Designing an antibody against a bacterial acetamidase

The target is a bacterial acetamidase, possibly a single domain of it: MKAILRFAPATHFITMGLHPDLNEAARIATREMIDFLVSEKGMTRDEAYQLSSLAVDLHVTQVVDDTKGIHAMLPKAIFR

The starting antibody Fv, with heavy and light chains each numbered sequentially: VH: EVQLVQSGAEVKKPGESLKISCKGSGYSLTISFIGWVRQMPGKGLEWMGIILSLLGSTRYSPSFQGQVTISADKSISTAYLQWSSLKASDTAMYYCARVIYERRTEISDIWGQGTMVTVSS VL: DIQMTQSPSTLSASVGDRVTITCRASQSISDYLAWYQQRPGKAPKLLIYKASALESGVPSRFSGSGSGTEFTLTISSLQPDDFATYYCQHPRFNPDWNTFGQGTKVEIK

Modelled complex:
Amino acid sequence: MKAILRFAPATHFITMGLHPDLNEAARIATREMIDFLVSEKGMTRDEAYQLSSLAVDLHVTQVVDDTKGIHAMLPKAIFR
Amino acid sequence: EVQLVQSGAEVKKPGESLKISCKGSGYSLTISFIGWVRQMPGKGLEWMGIILSLLGSTRYSPSFQGQVTISADKSISTAYLQWSSLKASDTAMYYCARVIYERRTEISDIWGQGTMVTVSS
Amino acid sequence: DIQMTQSPSTLSASVGDRVTITCRASQSISDYLAWYQQRPGKAPKLLIYKASALESGVPSRFSGSGSGTEFTLTISSLQPDDFATYYCQHPRFNPDWNTFGQGTKVEIK
């Protein structure tokens, strides 16, 4: 099972970070997206970082008790 | 049937502002990168920068950073290239192109027809 | 910081000729290289990506090869529509953009 484990809209790849600290949740989501780009799209980590800086959007999905959720969202349409 | 249609040719004087456009047809620009390429008369191709209109994320080549502005209006599937103060050296053909990823590489698979900009006194 | 150098700058050929254009990168770029055709007064058209992958709709007389620093575009039997300028490109988004080669003009002999 890859970093894209959530039921996702057809338009985006989505990875998730869950953590009590919102900044750490964002770091987890971003790391999972980098790992996805490396493993599933065959990028180097440097390439994945560069693409992510341009095309990945971070969304706060929920705040439940002490747990914060972040989606890292990457449009599928940037790939052919 | 996917196309990029650019605004028409422009004749301007030094010091004037200009904004040229690139409109997507048959797909939405809000879900892909659009890049701008300059070709000076009789010269080769020069990459200027790219935008992802969904996020407004831009990246300029070092030669063009601070020289032009790349923007987009996602509601009308249009990307823009603009100058606040044109110079005679801005005389060139300007192309927009879709930038998309295939086999881990960027490709420019769809190009606009070009916009000729002439800047002369 | 990566320089793309094409050779020759201009090439004269006849219909039916085999044409070879070369592109050299100043440092290894693996197979991240594309070729474009530009006919006079027209926008560039993608021919080859990833050094050797033929873009859909491009005639099979076009082929690309190479990796590392040396790359070639070959037209096996030149046709009237092939008189154009050809550009190689390293397509990465990095601080040293504008990685097109200077172009190779293929003219009628």

Every structure and every effect on binding described here is a model's prediction, not a measurement.

With the starting design as the reference, what does heavy Y101→L in CDR-H3 do?

Prediction: It strengthens binding in the model, and this candidate becomes the reference. Tyrosine lay against target M43 and F79. Leucine gives up M43, keeps F79 and reaches L51 and I78, while the backbone hydrogen bonds to target I78 and R80 persist. Light F93 also picks up target L54. A compact aliphatic side chain probably fits this hydrophobic patch better.

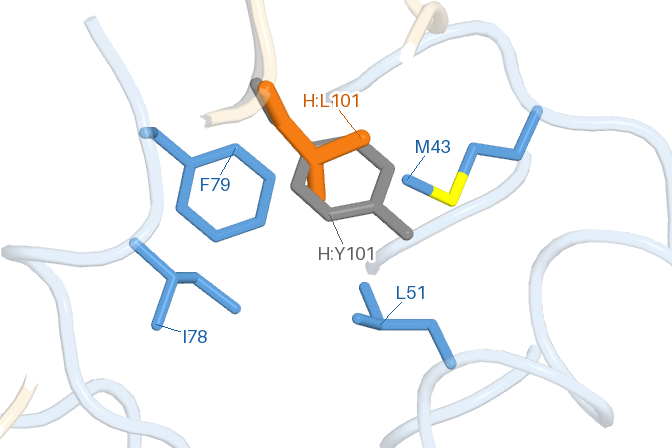
Heavy Y101→L near target M43, L51, I78 and F79, with the old side chain gray, the new one orange and the target blue. The close-ups each come from a single predicted structure, whose polar contacts are dashed; the description keeps to bonds found in a majority of the models.

How does a candidate with heavy I31→A, T58→V, I100→Q and L101→V fare?

Prediction: It underperforms badly in silico, with no reliable pose. In the reference, heavy I31 touches target A77, heavy T58 grazes target L54, and heavy I100 and L101 together cover target I78 and F79. Making one of that pair polar and shortening the other may undo the hydrophobic contact, though no single change can be blamed.

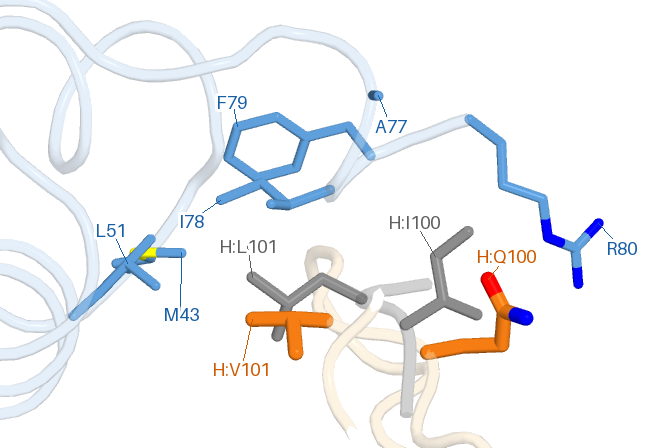
Heavy L101→V and I100→Q near target L51, I78, F79 and R80.

What about heavy I31→D alone, in CDR-H1?

Prediction: The change is expected to be harmless, and the reference stays. Aspartate rests against target A77 as isoleucine did, so this contact apparently needs no hydrophobic side chain.

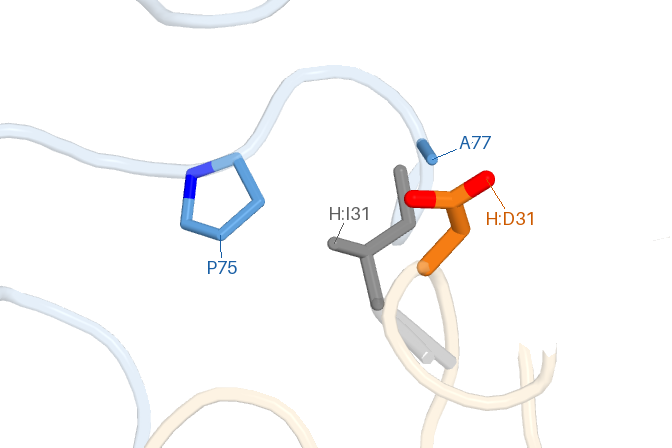
Heavy I31→D beside target P75 and A77.

What follows from heavy S57→D and E102→D with light Y49→V and F93→D?

Prediction: By the model, this candidate is far less likely to bind, and its placement is uncertain. Heavy S57 had hydrogen-bonded to the backbone of target L54, heavy E102 and, faintly, light Y49 had met target R80, and light F93 had covered target L51 and L54. Putting a charge against those leucines is one plausible cost.

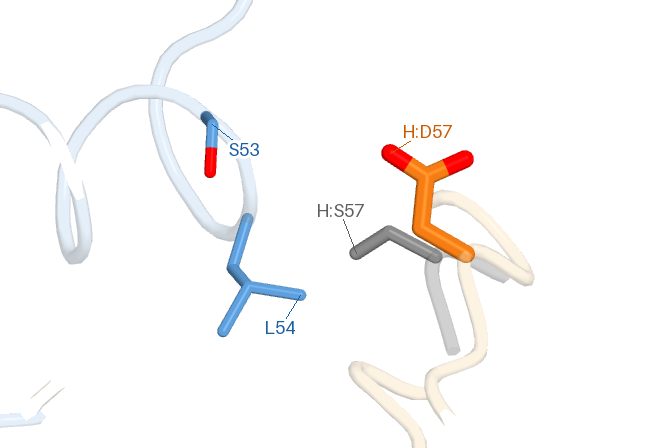
Heavy S57→D near target S53 and L54, laid onto the reference's pose.

Suppose heavy L55→W and T58→Y are combined with light Y49→Q and E55→W?

Prediction: The set is expected to be very damaging, and the model finds no convincing complex. Light E55 can no longer form its salt bridge to target R80. Tryptophan may also crowd target A55 and D57, where heavy L55 sat. The other two positions made only marginal contact.

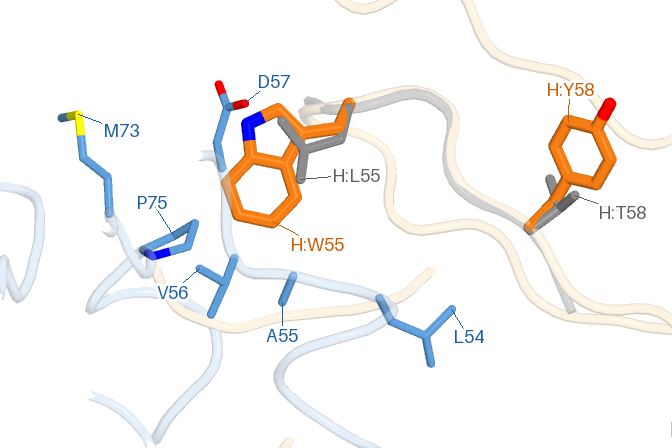
Heavy L55→W and T58→Y near target L54, A55 and D57, laid onto the reference's pose.

How do heavy S57→D and R104→N behave alongside light F93→M?

Prediction: Together they weaken modelled binding. Heavy D57 loses the hydrogen bond to the backbone of target L54, having no side-chain donor to offer. Heavy N104 bonds to the backbone of target K41 instead of G42 and forfeits the salt bridge to E47. Light M93 keeps target L54 but not L51. A new contact between heavy I107 and target R80 does not appear to compensate.

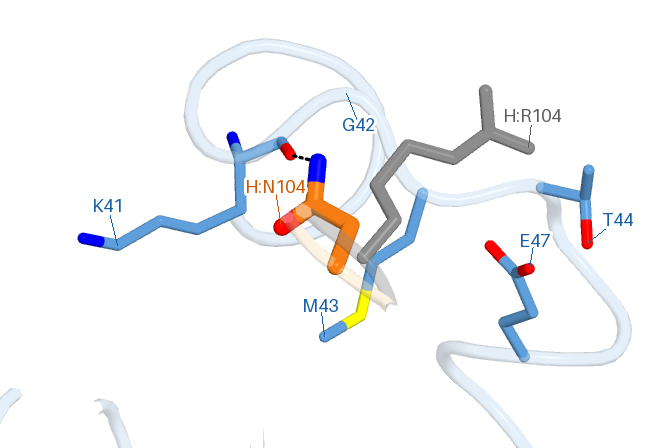
Heavy R104→N near target K41, G42, M43 and E47.

What is the effect of heavy I31→R and D109→F with light Y32→H?

Prediction: The candidate strongly underperforms in silico and has no dependable pose. Heavy D109 had paired with target R80, and light Y32 had hydrogen-bonded to target E47. Disturbing both polar contacts could explain the result, as could a long, positive side chain beside target A77.

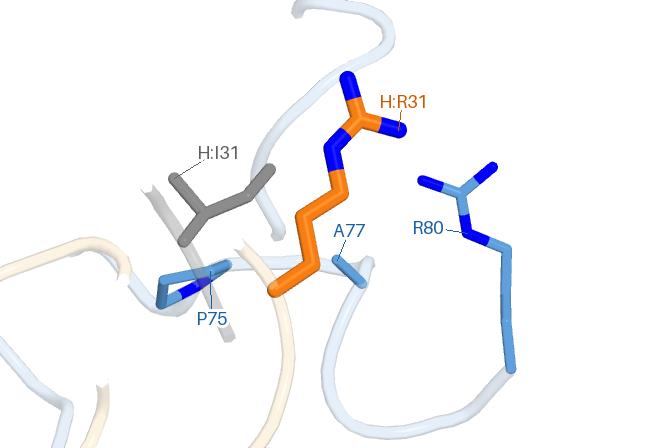
Heavy I31→R near target P75, A77 and R80.

What happens with heavy L55→F, light Y32→F and light F93→Y?

Prediction: These changes are expected to be harmful. Heavy F55 still touches target D57 but leaves A55. Without its hydroxyl, light F32 cannot hydrogen-bond to target E47 and hardly reaches it. Light Y93 keeps target L51 and L54, making the first two changes the likelier causes.

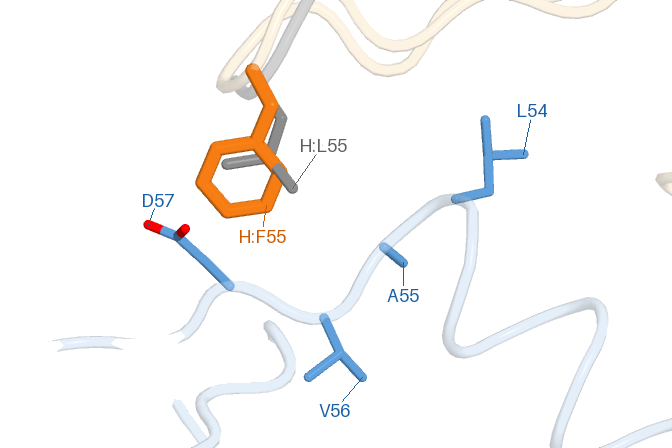
Heavy L55→F near target A55 and D57.

How does the model respond to heavy F33→I, L54→Y and E102→I?

Prediction: Computed binding is much weaker, with no trustworthy pose. The heavy F33 ring had spanned target L51, L54 and I78, which isoleucine may be too small to do. Heavy I102 cannot form a salt bridge to target R80, and heavy Y54 adds bulk where leucine merely brushed target H12 and P75.

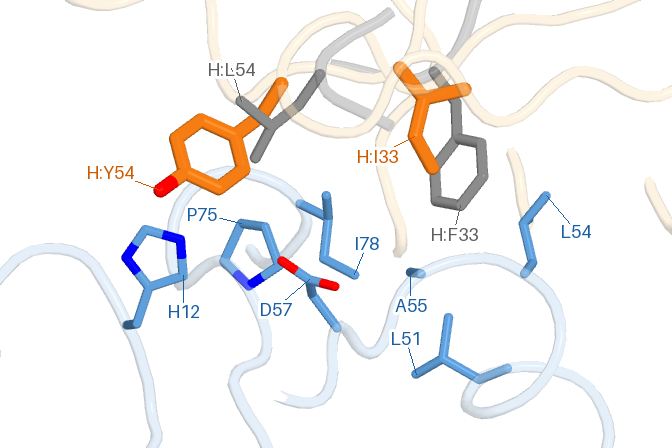
Heavy F33→I and L54→Y near target H12, L51, L54, P75 and I78.

What does heavy E102→D do by itself?

Prediction: It is tolerated in silico, without displacing the reference. The shorter acid still lies against target R80 and keeps the salt bridge. This suggests that other changes drove the decline of the earlier candidate containing it.

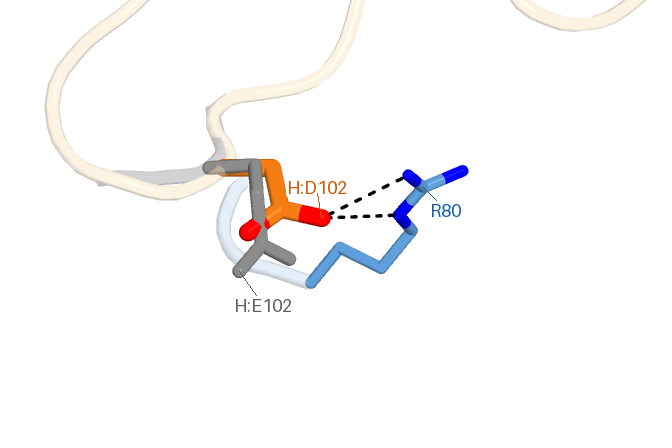
Heavy E102→D beside target R80.

What comes of heavy I31→D, L52→F and S57→N?

Prediction: The candidate outperforms the reference in silico and replaces it. In CDR-H2, heavy L52 touched only target A55, whereas phenylalanine also reaches L54, P75 and I78. Heavy N57 preserves the hydrogen bond to the backbone of target L54, and heavy D31 shifts from target A77 to P75. The ring's wider hydrophobic coverage is an appealing explanation, but it is not tested alone.

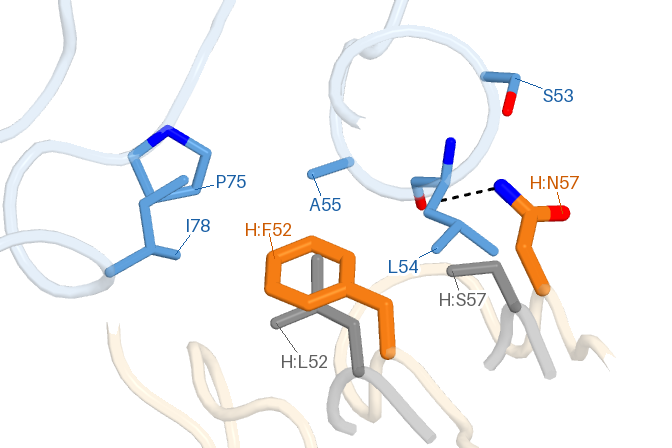
Heavy L52→F and S57→N near target L54, A55, P75 and I78.

Does light N94→S, in CDR-L3, make a difference?

Prediction: The change is computed to be harmless, with no clear gain, so it is not kept. Both small polar side chains only skim target Q50.

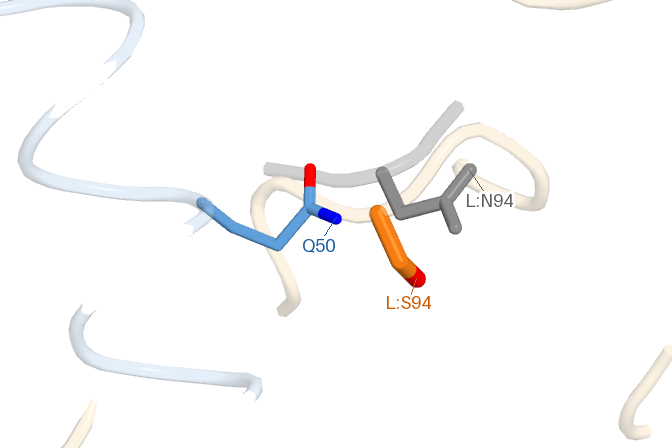
Light N94→S beside target Q50.

And heavy F33→Y, in CDR-H1?

Prediction: This single change is expected to be severely damaging, leaving the model unsure where the antibody sits. Phenylalanine nestles among target L51, L54, A55 and I78. The added hydroxyl probably finds neither room nor a hydrogen-bond partner there.

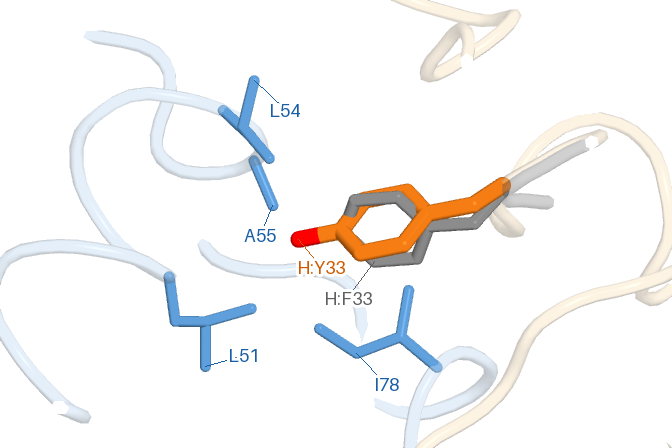
Heavy F33→Y among target L51, L54, A55 and I78.

Where do heavy N57→M, R59→A and L101→W lead?

Prediction: The model rates this candidate less likely to bind. Heavy M57 loses the hydrogen bond to the backbone of target L54, and heavy A59 loses those to target Q50 and S53. Like the original tyrosine, heavy W101 lies on target M43 and F79 and misses L51. Heavy R104 also leaves target M43, while heavy E106 comes near the like-charged target E47.

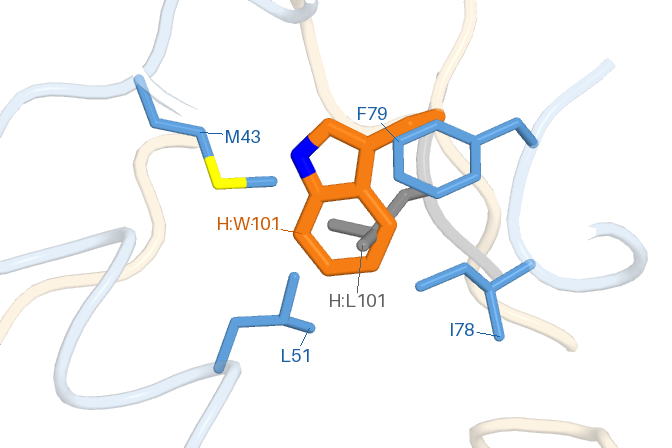
Heavy L101→W near target M43, L51, I78 and F79.

What results from heavy I100→V with light P91→V, R92→L and N94→S?

Prediction: The combination is advantageous in silico and becomes the reference. Heavy V100 keeps target R80 but drops I78 and F79. Light L92 gives up a salt bridge to target E47, and light position 91 makes no steady contact before or after. In exchange, the light S94 backbone hydrogen-bonds to target Q50, heavy R103 engages target E40 and K41, and heavy I107 meets target R80. Heavy F33, R59 and R104 lose some contact. The loops may have resettled, but the contacts do not clearly explain the gain.

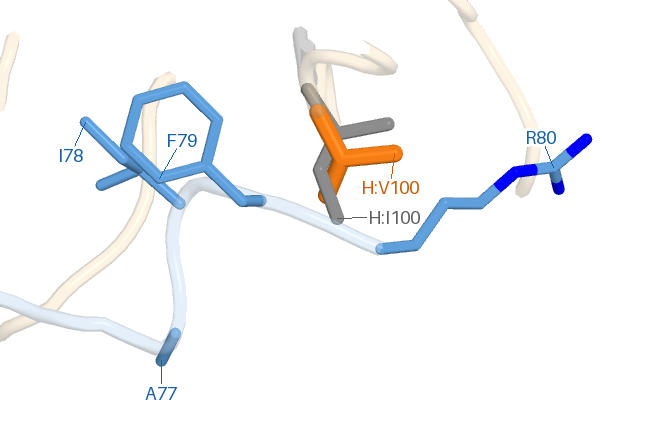
Heavy I100→V near target I78, F79 and R80.

How do heavy R59→T, V100→M and R103→K perform with light E55→N?

Prediction: They greatly weaken modelled binding. Heavy T59 loses the hydrogen bond to target Q50, and heavy K103 loses the one to the backbone of target E40. Light N55 offers target R80 a hydrogen bond in place of a salt bridge, while heavy M100 touches R80 as valine did. The polar losses probably outweigh scattered gains nearby.

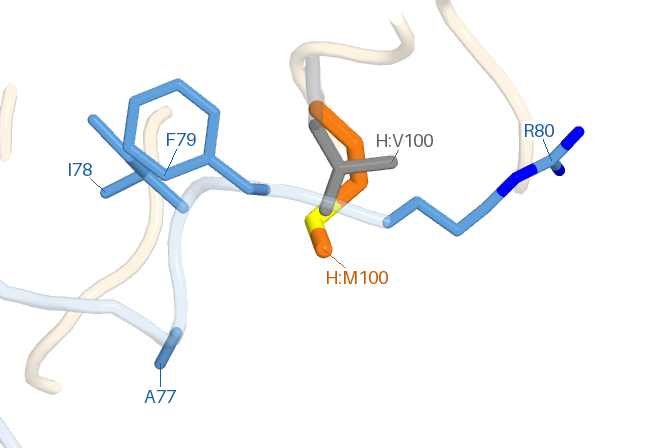
Heavy V100→M near target I78, F79 and R80.

What about heavy R104→K and I107→E with light L92→H?

Prediction: The candidate falls far below the reference in silico. Yet heavy K104 keeps the salt bridge to target E47 and bonds to the G42 backbone, heavy E107 pairs with target R80, and light H92 hydrogen-bonds to target E47. Although light F93 loses its contact with E47, the contacts do not explain so large a drop.

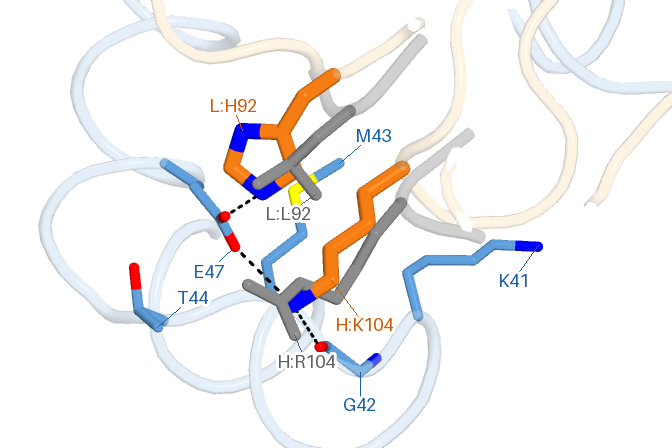
Heavy R104→K and light L92→H near target G42, M43 and E47.

The best design overall carries heavy I31→D, L52→F, S57→N, I100→V and Y101→L with light P91→V, R92→L and N94→S. It far outperforms the start in silico, with a moderately confident predicted interface.

Its sequence is: VH: EVQLVQSGAEVKKPGESLKISCKGSGYSLTDSFIGWVRQMPGKGLEWMGIIFSLLGNTRYSPSFQGQVTISADKSISTAYLQWSSLKASDTAMYYCARVVLERRTEISDIWGQGTMVTVSS VL: DIQMTQSPSTLSASVGDRVTITCRASQSISDYLAWYQQRPGKAPKLLIYKASALESGVPSRFSGSGSGTEFTLTISSLQPDDFATYYCQHVLFSPDWNTFGQGTKVEIK

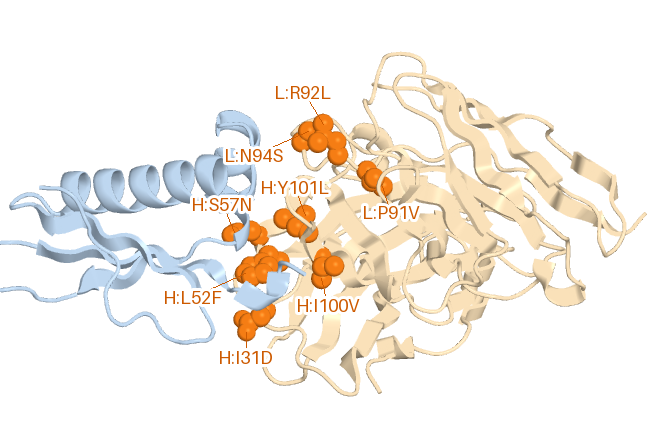
The whole final complex, with the target pale blue, the binder pale orange and side chains that differ from the start as orange spheres.

The predictions favor nonpolar side chains over the target patch formed by L51, L54, A55, P75, I78 and F79. Single changes support phenylalanine at heavy 33 and leucine at heavy 101, whose backbone pairs with target I78 and R80. Combined changes suggest phenylalanine at heavy 52 and light 93, and leucine at heavy 55.

Around that patch, they favor acids at heavy 102 and light 55 for target R80, a small hydrogen-bond donor at heavy 57 for the target L54 backbone, and arginines at heavy 59, 103 and 104 for target Q50, the E40 backbone and E47 respectively. Heavy 31 and light 94 allow some variation.

The clearest thing to avoid is a hydroxyl on the heavy 33 ring. With less certainty, the predictions also discourage large aromatics at heavy 55 and 101, removing the acids around target R80, and assuming that extra charged contacts will help.